Single mutations in a minibinder against a bacterial glycosyltransferase 2-like domain-containing protein

Target sequence: MKGISVVIPTLHRSEFLQNTIKDLLIQDFVHPYEIIIVDQSTNFDSIIDDYARQYDNIKYYHITDFRGLPEARNFGWQCATYEYILYIDDDIQCDQTLLSEHFKYLQKEDIGVVAGGITEVHKENTDVKVGKFVSKTASPLAGFHKKGCFEVDHAKGANFSTKKEILKQVGGVDENLTKGAALYEETDFCLRVKKMGYKILFNSQAHLYHLAAATGGCRVEEIEKYLYSLVRNRSLIIERHIKGFNKMSSELYLLKLVLAYVWAYKKKSLLNIYHAARKEGKIAGKTSVKCTTYRDE

Starting minibinder, 83 residues: MSEKDYKELEKYLKRLAKNLDDPDVIEETEDFLVRALKKILDMSEEQLRNFASFLVEMFRDFAREEDPEETIEQFIRHLRDIF

The site is a largely helical stretch of the target, from G244 to R278. It mixes nonpolar side chains (F245, M248, L252, L255, L259, L271) with charged ones such as K247, K256 and K268. The binder faces it with helices 3 and 4 and the adjoining loops. All structures and outcomes here are computed predictions, not laboratory measurements. Each candidate is compared with the parent, meaning the best design so far.

1. Binder F62, in helix 3, lies against target K247 and M248. Where does the F62E candidate stand relative to the parent in predicted binding?

Result: Behind it, so the parent stays. The candidate cannot be placed reliably on the target, leaving no contacts to interpret. A plausible cost is bringing a charge next to nonpolar M248, even with K247 nearby.

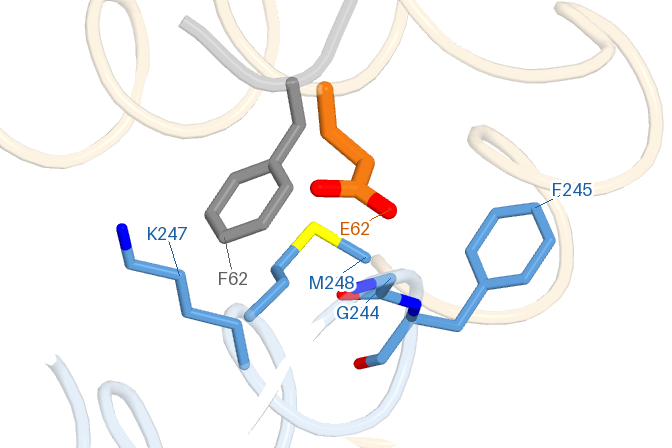
F62E beside target G244, F245, K247 and M248, with the old side chain in gray, the new one in orange and target residues in blue. In every panel, a dashed line is a polar contact in that particular model; a bond that most other predictions lack is treated as absent in the text.

2. F62A trims the same ring, which meets target K247 and M248, to a methyl group. Is predicted binding up, down or flat?

Result: Flat, and the parent is kept. A62 touches only M248, while binder E65 gains a hydrogen bond to the backbone of target G244 and binder E66 also reaches that glycine. The ring appears dispensable, perhaps because these neighbors make up for it.

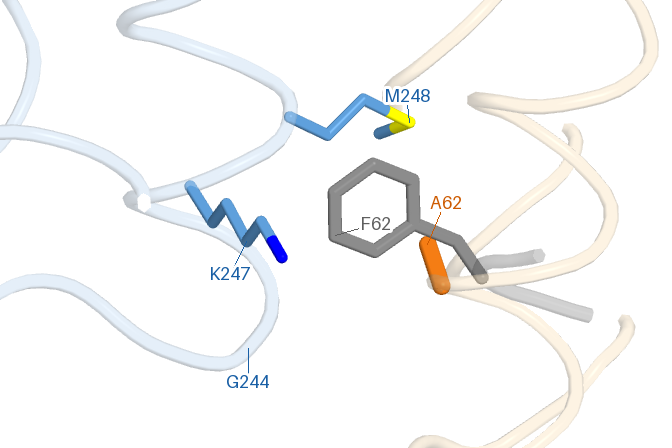
F62A with target G244, K247 and M248.

3. F62I puts a branched aliphatic side chain where the ring touches target K247 and M248. Does it do anything to modelled binding?

Result: Yes, it is predicted to strengthen binding, and this candidate becomes the parent. I62 keeps M248 and trades K247 for target F245. Elsewhere, binder M58 reaches M248 and binder D42 settles against target K268, while binder F54 loses touch with target Y274 and H275. Isoleucine probably fits the nonpolar F245 and M248 patch better than a large ring, a lone methyl or a charge.

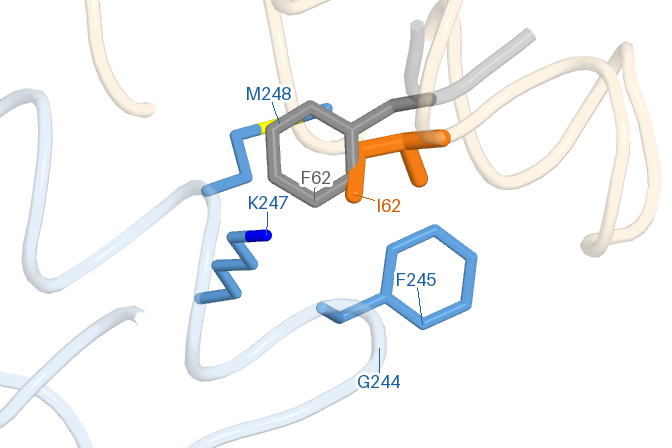
F62I with target G244, F245, K247 and M248.

4. Binder M43, in the loop before helix 3, rests on target L271. Is M43F expected to strengthen or weaken the complex?

Result: It strengthens the predicted complex greatly and joins F62I in the parent. F43 retains L271 and adds target L259, V262 and K268. The broad, rigid ring seems to fill a mostly nonpolar hollow that methionine reaches on just one side.

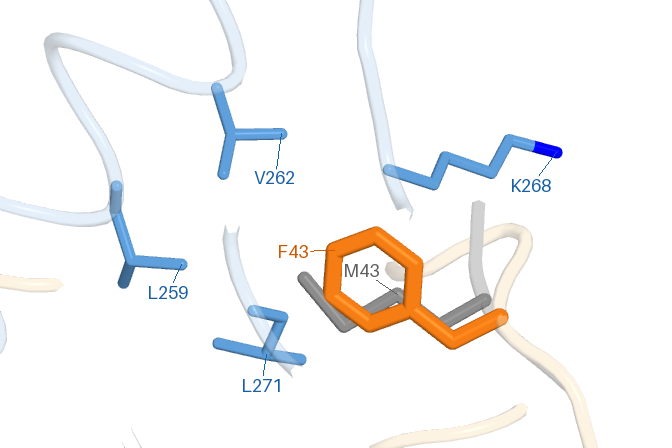
M43F with target L259, V262, K268 and L271.

5. In this parent, binder F54 in helix 3 sits against target L255, Y274 and R278. Is F54K neutral for predicted binding?

Result: No, it is highly detrimental and is dropped. K54 only grazes target H275 and R278. Binder E57 gains a salt bridge to R278, and contacts shift around binder M58 and F75, without rescuing the candidate. Likely causes are lost aromatic packing and a positive charge placed near an arginine.

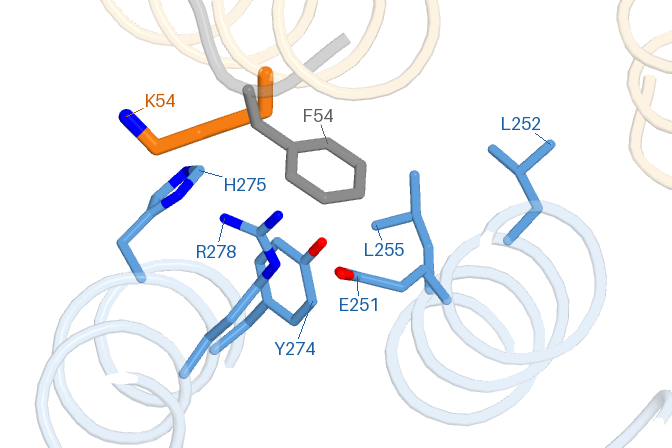
F54K with target E251, L252, L255, Y274, H275 and R278.

6. Binder E66, in the loop between helices 3 and 4, contacts target F245. Where does E66I stand against the parent in computed binding?

Result: Far behind, so E66 stays. The prediction yields no dependable bound arrangement, and contacts cannot explain the loss. Isoleucine might seem a natural partner for phenylalanine, but its branching near the backbone may suit this loop poorly.

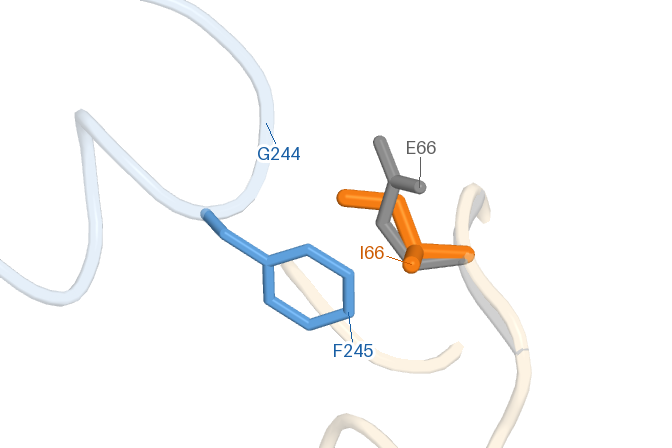
E66I laid onto the parent's pose, with target G244 and F245.

7. Binder I82, in helix 4, nestles against target L252 and K256. After I82M, is predicted binding up, down or flat?

Result: Sharply down, and the parent stands. M82 keeps both contacts and adds target L255, while binder M58 and I62 reach target E251 and K247, respectively. However, the salt bridge from binder D81 to K256 disappears. The longer, more flexible side chain may disturb this corner by more than the extra contacts repay.

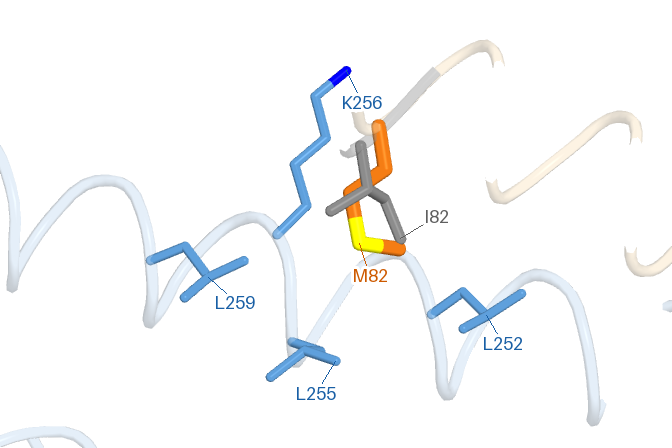
I82M with target L252, L255, K256 and L259.

8. Binder F75, in helix 4, touches target M248. Does F75V affect modelled binding at all?

Result: Yes, it is predicted to weaken binding, so F75 stays. V75 still touches M248, and the contacts leave the loss unexplained. Valine fills less space and is less comfortable in a helix, either of which could matter.

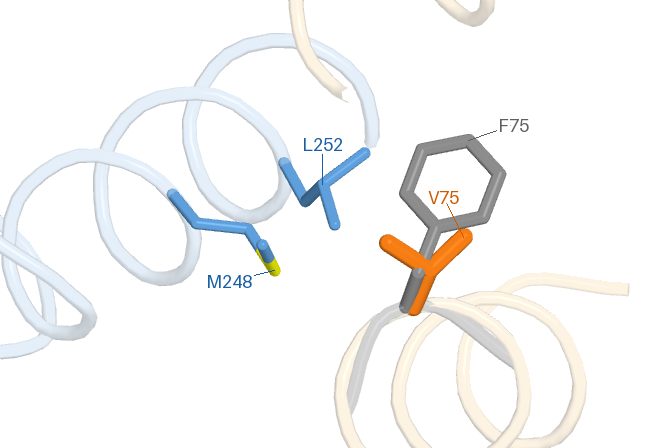
F75V with target M248 and L252.

9. Binder F51, in helix 3, leans on target L255. Does F51L strengthen or weaken the predicted complex?

Result: It strengthens the modelled complex, and the parent now carries M43F/F51L/F62I. L51 has the same partner, L255, so no new contact accounts for the gain. A smaller, helix-friendly side chain may simply sit more easily in this space.

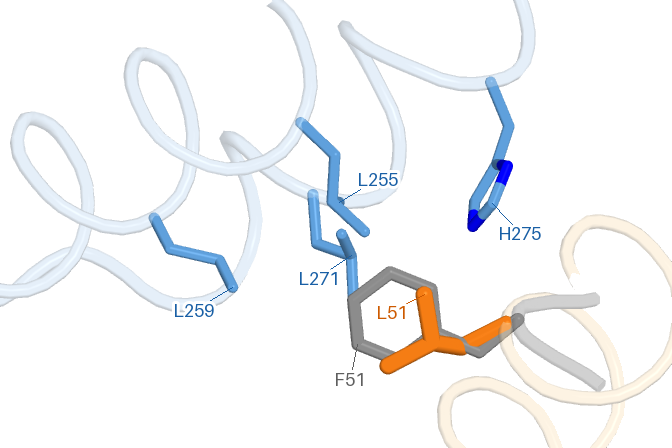
F51L with target L255, L259, L271 and H275.

10. I82A removes most of the helix 4 side chain that meets target L252 and K256. Is this mutation neutral for predicted binding?

Result: No, it is detrimental and is not kept. A82 loses L252 and merely brushes K256, although binder H78 gains a hydrogen bond to target S249. Taken with I82M, this suggests that the position needs nonpolar bulk of a particular shape, with alanine too short and methionine too long or flexible.

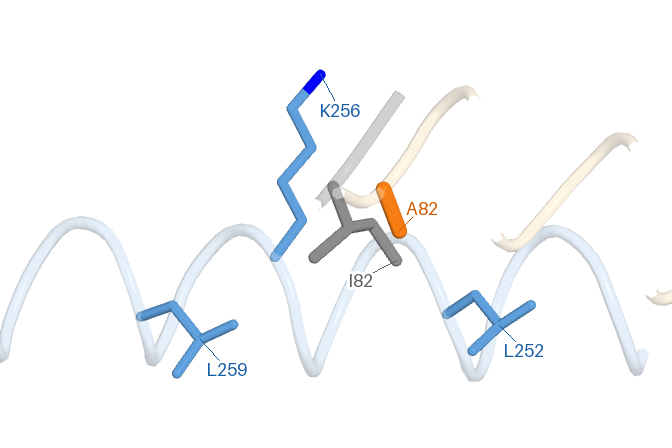
I82A with target L252, K256 and L259.

11. Binder F83, the loop residue that ends the chain, lies on target L259. How does F83W compare with the parent in predicted binding?

Result: About level, so F83 remains. W83 also lies on L259, and binder D81 gains a backbone hydrogen bond with target K256. The larger ring finds no new partner, and the chain end probably has room for either aromatic.

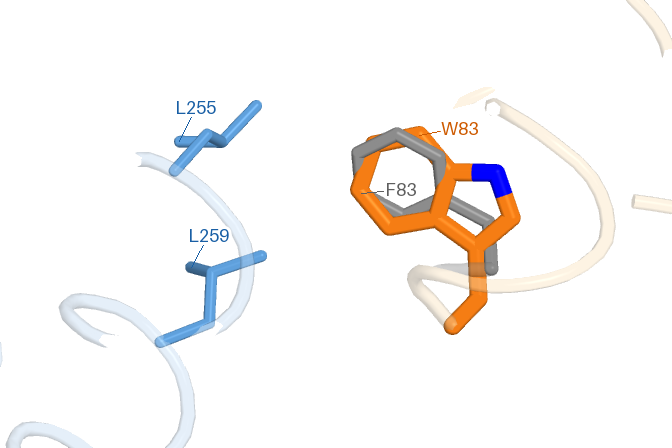
F83W with target L255 and L259.

12. Binder H78, in helix 4, contacts target S249 and L252. Does H78R send computed binding up, send it down or leave it flat?

Result: Far down, and the parent is unchanged. The binder adopts a different pose, in which R78 hydrogen-bonds to the backbone of target W263 and lies against target W263, A264 and K266, close to that lysine's like charge. These contacts belong to the altered placement. Long, charged arginine may be a poor fit where histidine sits in the parent.

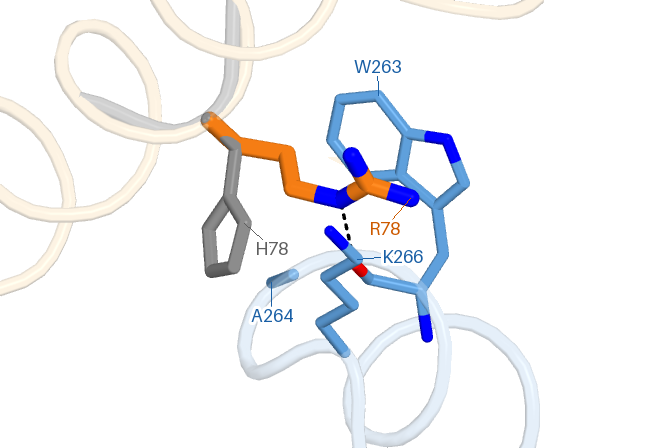
H78R with the old binder laid onto the new pose, beside target W263, A264 and K266.

13. E66I is now made in the parent containing L51, where the binder's loop glutamate touches target G244 and F245. Does it do anything to predicted binding here?

Result: Yes, it weakens predicted binding, and E66 again stays. This time I66 is placed against both G244 and F245, so the contacts offer no explanation. Losses in both parents suggest that glutamate helps through loop shape or a favorable exposure to water.

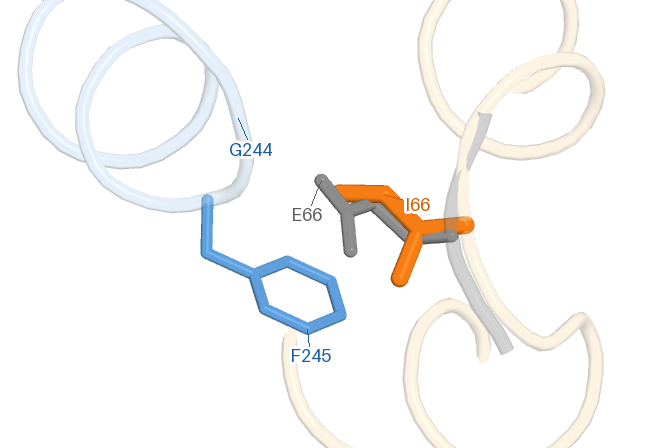
E66I with target G244 and F245.

14. Binder D42, in the loop beside F43, lies against target K268 and forms both a salt bridge and a backbone hydrogen bond with it. Does D42E strengthen or weaken the modelled complex?

Result: It does neither, and D42 is retained. E42 keeps only the backbone hydrogen bond. The salt bridge therefore seems to contribute little, as is common for charge pairs exposed to water.

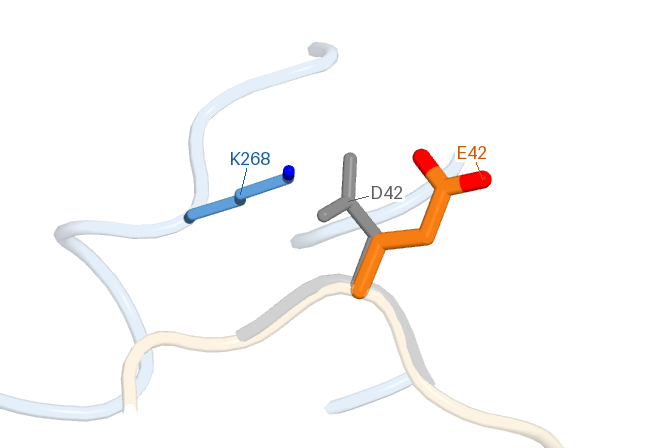
D42E with target K268.

The best design overall is candidate 9, M43F/F51L/F62I, which is predicted to bind far better than the start and has a confidently modelled interface.

Final sequence: MSEKDYKELEKYLKRLAKNLDDPDVIEETEDFLVRALKKILDFSEEQLRNLASFLVEMFRDIAREEDPEETIEQFIRHLRDIF

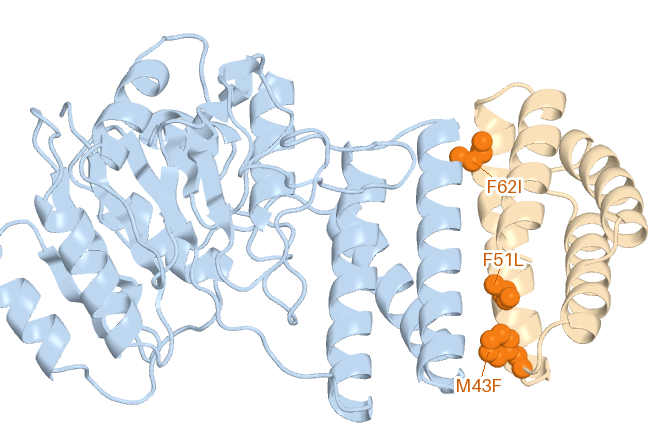
The whole final complex, with the target in pale blue, the binder in pale orange and the side chains changed by M43F/F51L/F62I as orange spheres.

For this target, the predictions favor a binder that covers the nonpolar helical surface with well-fitted side chains. Binder position 43 does best with an aromatic ring among target L259, V262, K268 and L271. Leucine is preferred to phenylalanine at binder 51, against target L255, and isoleucine leads the residues tried at binder 62, against target F245 and M248. The predictions also favor keeping the binder's aromatic F54 and F75, compact H78, branched I82 and polar E66. Binder positions 42 and 83 tolerate the conservative mutations tried. In the final model, binder D81 forms a salt bridge with target K256, and binder Q47 hydrogen-bonds to target N272 and the K268 backbone, though neither binder residue is tested by mutation.

The predictions disfavor glutamate at binder 62, lysine at 54, arginine at 78, isoleucine at 66, valine at 75, and either methionine or alanine at 82. Across this site, a side chain's shape appears to matter more than its size or how many neighbors it touches.